Researcher: This site mixes greasy helical side chains with arginines and lysines, so a binder must bury hydrocarbon without stranding charge. The target is an archaeal methylated-DNA--[protein]-cysteine S-methyltransferase, and the binder is a nanobody, numbered sequentially along its chain.

Target sequence: MNSLKEILGRRVFVKFLLQNNDVIAYAWHYTKERALNHMRRIMDYHLLEGKISSSRNLEEWLAKRLREVLIDGKRFRLPEIEYKNRRVYIELTKVPHGETITYGELSKRAGIRYPEMLVTLMRNPLQVLIPCHRLLTKRGTLMGFYPLGKEVKKQLLEMEMKSNKVDPIEM

Starting nanobody: EVQLVESGGGVVQPGGSLRLSCVASRINLSTLIMAWYRQTPGNQRDWLATIDSDGDEKYADSVKGRFTVSRDNAKNTVYLQMNSLRPEDTALYYCRDLTYEYWGQGTLVTVSS

A model of the two together, with the target as the first chain:
Amino acid sequence: MNSLKEILGRRVFVKFLLQNNDVIAYAWHYTKERALNHMRRIMDYHLLEGKISSSRNLEEWLAKRLREVLIDGKRFRLPEIEYKNRRVYIELTKVPHGETITYGELSKRAGIRYPEMLVTLMRNPLQVLIPCHRLLTKRGTLMGFYPLGKEVKKQLLEMEMKSNKVDPIEM
Amino acid sequence: EVQLVESGGGVVQPGGSLRLSCVASRINLSTLIMAWYRQTPGNQRDWLATIDSDGDEKYADSVKGRFTVSRDNAKNTVYLQMNSLRPEDTALYYCRDLTYEYWGQGTLVTVSS
Repeated sequence: MNSLKEILGRRVFVKFLLQNNDVIAYAWHYTKERALNHMRRIMDYHLLEGKISSSRNLEEWLAKRLREVLIDGKRFRLPEIEYKNRRVYIELTKVPHGETITYGELSKRAGIRYPEMLVTLMRNPLQVLIPCHRLLTKRGTLMGFYPLGKEVKKQLLEMEMKSNKVDPIEM
Repeated sequence: EVQLVESGGGVVQPGGSLRLSCVASRINLSTLIMAWYRQTPGNQRDWLATIDSDGDEKYADSVKGRFTVSRDNAKNTVYLQMNSLRPEDTALYYCRDLTYEYWGQGTLVTVSS
């Protein structure tokens, strides 16, 4: 709770979807009911099945993964799950820590029509680990950040700017 | 429960204009990404325009420069202004909420001489 609250800037409730003890999706929101409803939308969209769970251990696991992506600049490795429009998520994981691309460029890279790409983003099964916060409009605005809101996205981007450790020479 | 209701369709001559409205009930549009589509018989729904919660607009090439999407959050309404209408714009026009994927019932636009 507190480590997720520090990362996201607000308290959230999280539901996890497990297959064979692996997390294949999570959904968060400001109430337990809304988190569960969001998880159901993710499951319906991607045709996913599994055990829905919540625990302190799962939240600690998530907080650690989030710090690795947001602070340490680690590229998240997408699990071998057949998420719908998976190419959108693959291309998004290629956006480096502390950088952004436009929604239009993501649509082009993924080969997915713009409105369908937006829906796919709002059903992100591993939000932030698949770095949906690294997107801006062509005019440089945030557009949105479903379900937690644009202020959370702003905080995540600011966190990456403060902790930007990507150095091309150190590759 | 949640309803999106389009209106403003009708018959218009080529070169004419129409303004479509999409009024939402039981859902607040102010934080949603809204879109307009159209459909001719036997075909898939074609995307026309998207407007996000900040008011940023994106258009399909086929309507860019002729159609304008806008929103009035105080009225919980999204609009599609259609100018320089052509016979090939004849279709059933739908609004859609991309966030929760609600659709309206559609409003018919017929462009004929």

Modeller: Every structure and binding outcome here is computed rather than measured. Each mutant is built on the running best and compared with it.

Researcher: Say whether D56S/T99Q hurts or helps binding.

Modeller: It is predicted to hurt. In CDR2, Asp56 hydrogen-bonds to the target's Thr137 and Thr141; serine bonds to Arg139 instead. In CDR3, Gln99 keeps threonine's contacts. Binder residues Ile33 and Ser53 lose target Met143, suggesting a looser fit there, though neither substitution is isolated.

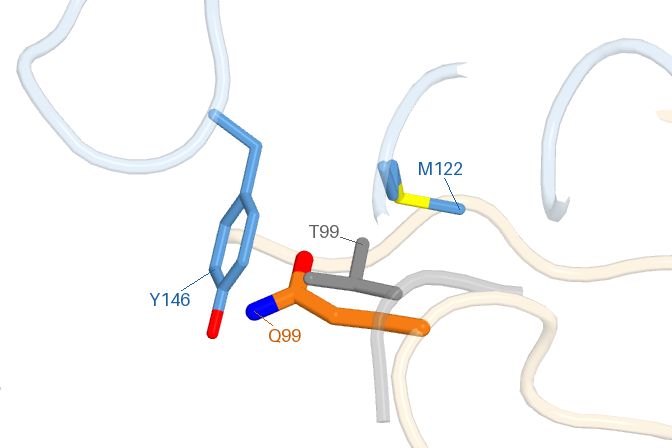
T99Q beside target Met122 and Tyr146, with the old side chain gray, the new one orange and target residues blue. Only one of the repeated predictions is pictured each time, with dashes for its possible hydrogen bonds; the description keeps to bonds found in a majority of the models.

Researcher: By your best estimate, does T99W strengthen, weaken or preserve binding?

Modeller: It roughly preserves it, by this prediction. The large indole adds target His38 to threonine's partners Met122 and Tyr146, and the backbone still bonds to Arg123. Binder Tyr100 loses Tyr146 and Asp56 loses Thr137, perhaps cancelling the gain. The starting design stays.

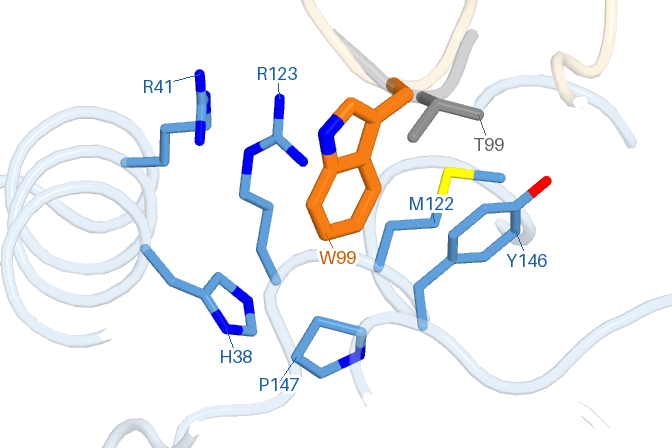
T99W among target His38, Arg41, Met122, Arg123 and Tyr146.

Researcher: Should K58E/T99W be considered a downgrade?

Modeller: No, a predicted upgrade, and the new running best. In CDR2, Glu58 keeps lysine's contact with target Tyr114 and forms a salt bridge with Lys138. Trp99 now also lies against Arg41 and Arg123. Since T99W alone changes little, reversing the charge near a target lysine probably makes the difference.

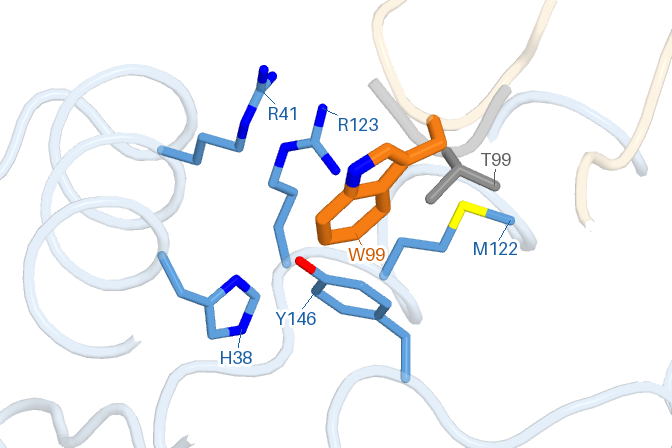
T99W with target His38, Arg41, Met122, Arg123 and Tyr146.

Researcher: Characterise the outcome of E58S/Y100L.

Modeller: Severely impaired binding is predicted. The substitutions remove the carboxylate paired with target Lys138 and the CDR3 ring resting against Arg41. The mutant cannot be placed reliably, so its contacts offer no explanation.

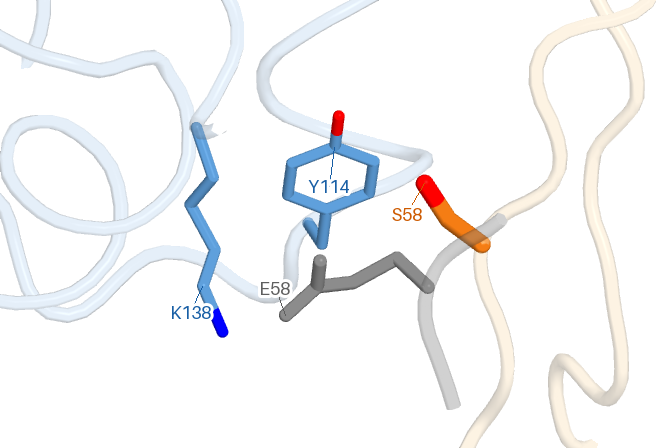
E58S near target Tyr114 and Lys138.

Researcher: Does I33Y/W99V hurt or help?

Modeller: It hurts, in the model. Ile33 in CDR1 touches target Leu118, Met122 and Met143; tyrosine keeps only Met122 of these, reaching Gly144 and the Phe145 backbone instead. The smaller Val99 gives up His38, Arg41 and Met122. Lost nonpolar contact at either position could be responsible.

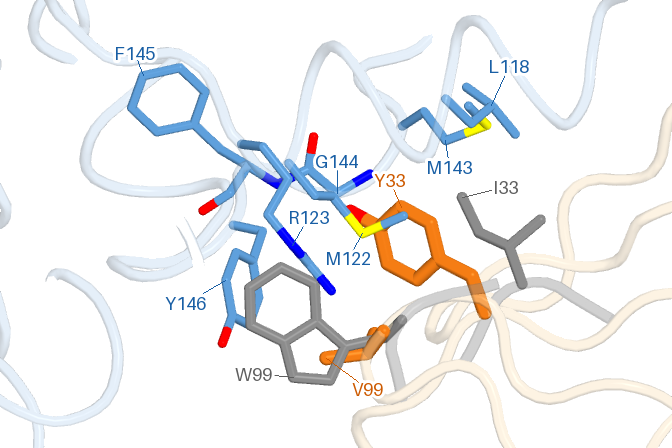
I33Y/W99V around target Leu118, Met122, Met143, Phe145 and Tyr146.

Researcher: What is your estimate for L98E/Y100K?

Modeller: It is expected to weaken binding greatly, and no trustworthy complex emerges. Leu98 in CDR3 nestles among target Pro115, Leu118, Val119 and Met122, where a carboxylate would be costly to bury. Lysine would replace Tyr100 beside the positive Arg41. Either mismatch is a plausible cause.

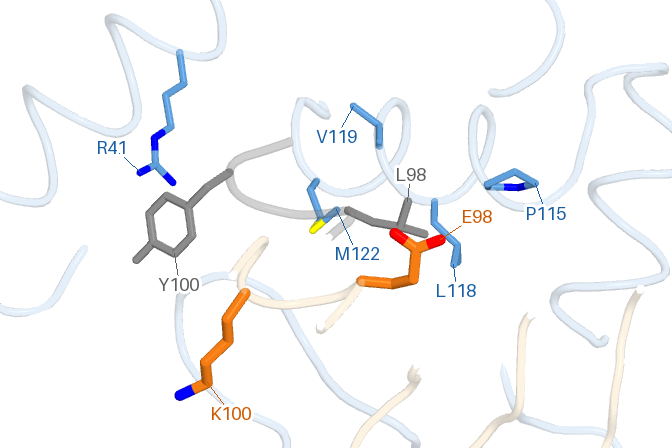
L98E/Y100K beside target Arg41, Pro115, Leu118, Val119 and Met122.

Researcher: Is L98I a downgrade?

Modeller: Yes, a large predicted one. Isoleucine retains target Leu118 and Met122 but loses Pro115 and Val119. It is leucine's isomer, branching closer to the backbone, so this patch appears to select for shape as well as greasiness.

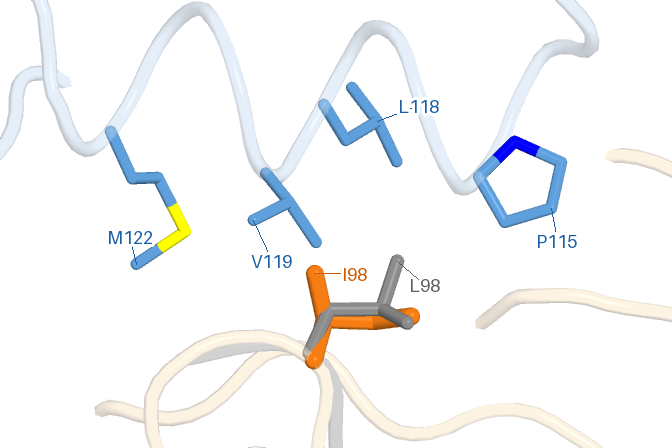
L98I with target Pro115, Leu118, Val119 and Met122.

Researcher: How would you characterise I33A/Y100E?

Modeller: Heavily impaired binding, as modelled. Alanine removes most of the side chain meeting target Leu118, Met122 and Met143. Glutamate could complement Arg41 but sacrifices the ring. With the binder's placement uncertain, neither substitution can be singled out.

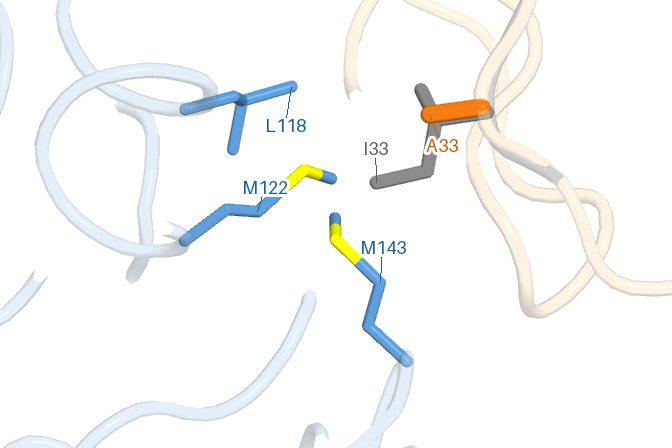
I33A, laid onto the earlier design's pose, near target Leu118, Met122 and Met143.

Researcher: Say whether T50V hurts or helps.

Modeller: It is predicted to help, and it is carried forward. Swapping this CDR2 hydroxyl for a methyl keeps target Tyr114 and adds Pro115, rings that probably suit a nonpolar neighbour of threonine's size. The binder's framework also engages: Tyr37 hydrogen-bonds to target Glu116, while Asp46 and Trp47 meet Arg113.

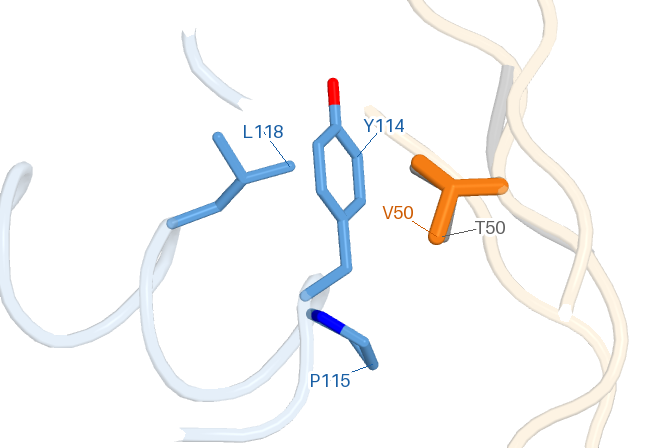
T50V beside target Tyr114, Pro115 and Leu118.

Researcher: Does E58N/W99V strengthen, weaken or preserve binding?

Modeller: It preserves it, by this estimate, so the running best stands. Asn58 trades the salt bridge with target Lys138 for a hydrogen bond to Tyr114. Val99 loses Tyr146 but keeps Met122, and its backbone bonds to Arg41 and Arg123. Neither the acid nor the indole seems indispensable here.

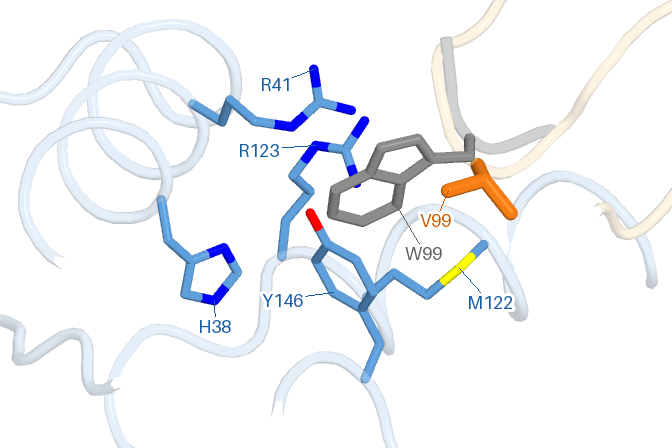
W99V among target His38, Arg41, Met122, Arg123 and Tyr146.

Researcher: Would D56S/E57N count as a downgrade?

Modeller: No, essentially a lateral move in the prediction, and it is not kept. Asp56 pairs with target Arg139 and bonds to Thr141, while the Glu57 backbone bonds to Lys138. Neither replacement holds a lasting contact, so these polar links may contribute little overall.

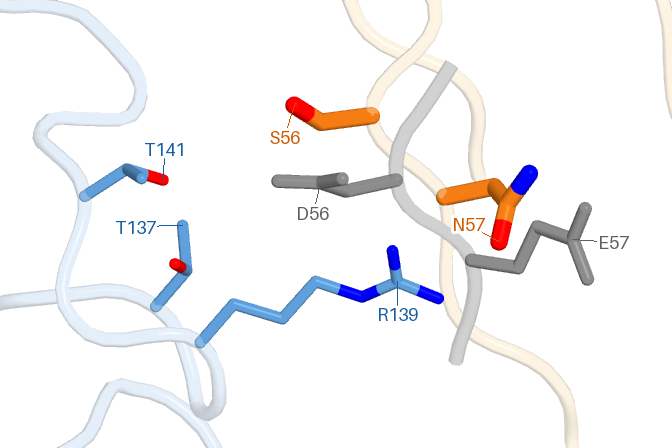
D56S/E57N near target Thr137, Arg139 and Thr141.

Researcher: Characterise S53L/D56V.

Modeller: Improved binding is predicted, making this the running best. In CDR2, Ser53 only grazes target Met143, whereas leucine settles against Gly144. Val56 exchanges aspartate's polar links for packing against Lys138 and Arg139, whose long side chains offer hydrocarbon too. Binder Glu58 still touches Lys138 but loses its salt bridge. Added nonpolar contact may explain the gain, with the credit undivided.

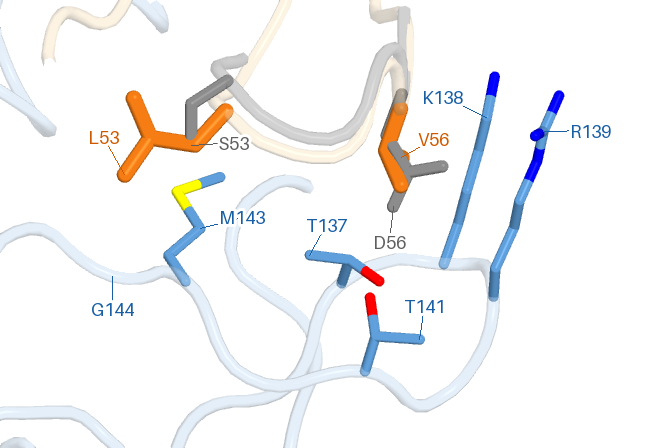
S53L/D56V along target Lys138, Arg139, Thr141, Met143 and Gly144.

Researcher: Is D54G/L98V a help or a hindrance?

Modeller: A serious hindrance, according to the model. Gly54 in CDR2 drops aspartate's salt bridge with target Lys150. The shorter Val98 merely brushes Pro115, Leu118 and Val119 and loses Met122, while binder Glu101 parts from Arg123. This pair alone cannot show which substitution matters more.

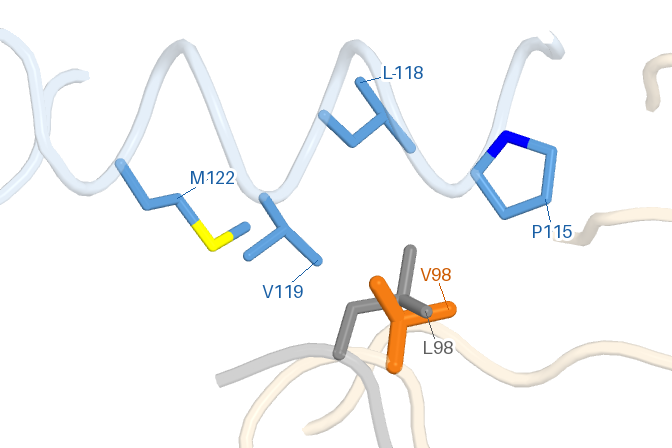
L98V facing target Pro115, Leu118, Val119 and Met122.

Researcher: Could you estimate the effect of V50L/L98F?

Modeller: It weakens predicted binding sharply. Leu50 keeps target Tyr114 and Pro115, but Phe98 loses leucine's contact with Pro115. The binder shifts, and its Tyr37 leaves Pro115 and Glu116. Extra bulk at either position may push it out of register.

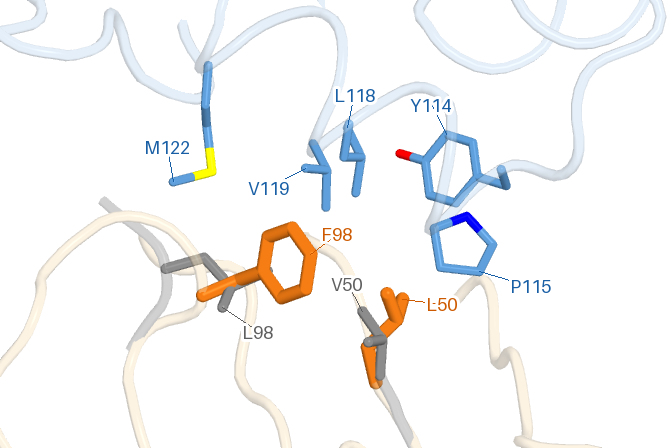
V50L/L98F with target Tyr114, Pro115, Leu118, Val119 and Met122, the old binder laid onto the new pose.

Researcher: Is D54G alone a downgrade?

Modeller: No, it is predicted to be about level, leaving the running best in place. The salt bridge with target Lys150 disappears at little apparent cost. That points to L98V as the main problem in the earlier pair.

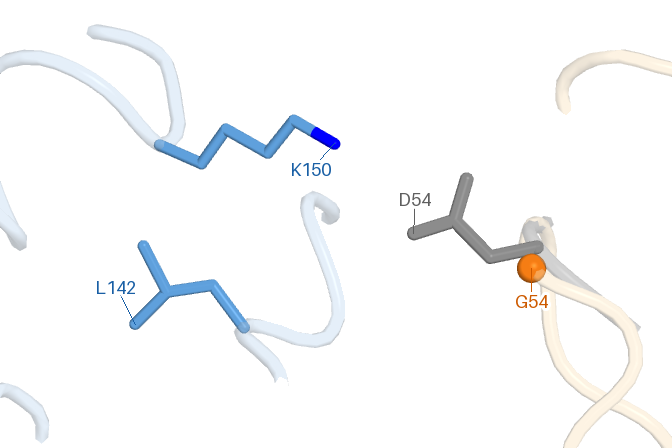
D54G near target Leu142 and Lys150.

Researcher: Characterise the outcome of R96F/E101R.

Modeller: Impaired binding is predicted. In CDR3, Arg96 pairs with target Glu116 and Glu101 with Arg123. Phe96 finds no stable partner, and Arg101 lands near the like-charged target Lys84. Losing this charge complementarity probably hurts, though the substitutions cannot be separated.

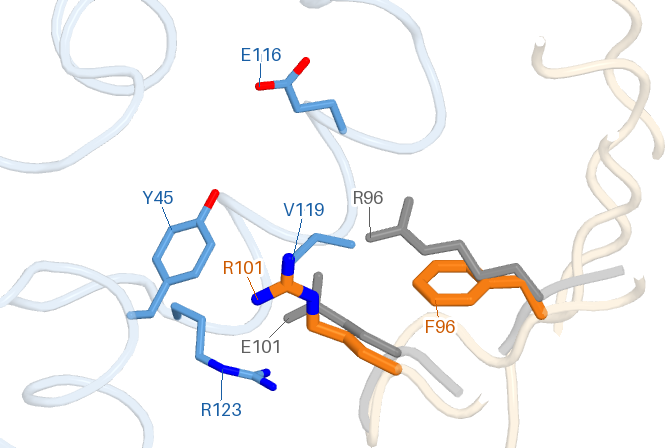
R96F/E101R around target Tyr45, Glu116, Val119 and Arg123.

Researcher: Which design comes out best, and what does this target want?

Modeller: The best carries T50V/S53L/D56V/K58E/T99W. Its interface is confidently modelled, and its predicted binding is far better than the start's.

Final nanobody: EVQLVESGGGVVQPGGSLRLSCVASRINLSTLIMAWYRQTPGNQRDWLAVIDLDGVEEYADSVKGRFTVSRDNAKNTVYLQMNSLRPEDTALYYCRDLWYEYWGQGTLVTVSS

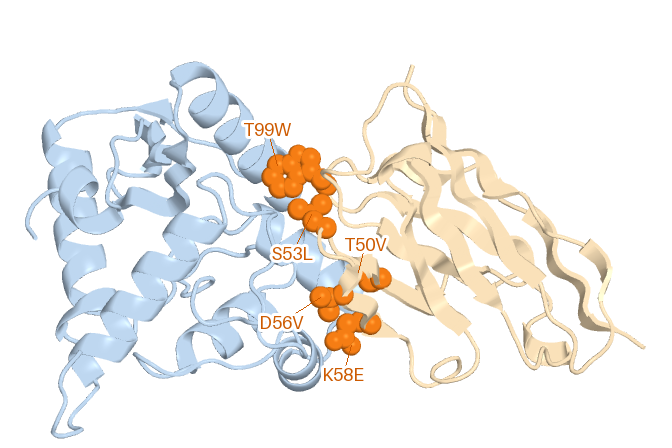
The final complex, with the target pale blue, the binder pale orange and side chains that differ from the start as orange spheres.

Modeller: The predictions favor a closely fitted nonpolar centre: binder Leu98 against target Pro115, Leu118, Val119 and Met122, with Val50 against Tyr114 and Pro115. Along the target's loop, they favor the nonpolar pair Leu53 and Val56, and glutamate over lysine at binder position 58, near Lys138. Binder positions 54 and 99 look more forgiving.

They also favor keeping the binder's Ile33, Tyr100 and the charged pair Arg96 and Glu101, although these change only in combinations. Avoid reshaping Leu98, enlarging positions 50 and 98 together, or placing positive charge beside the target's basic residues. Salt bridges need judging individually, since some vanish at little predicted cost.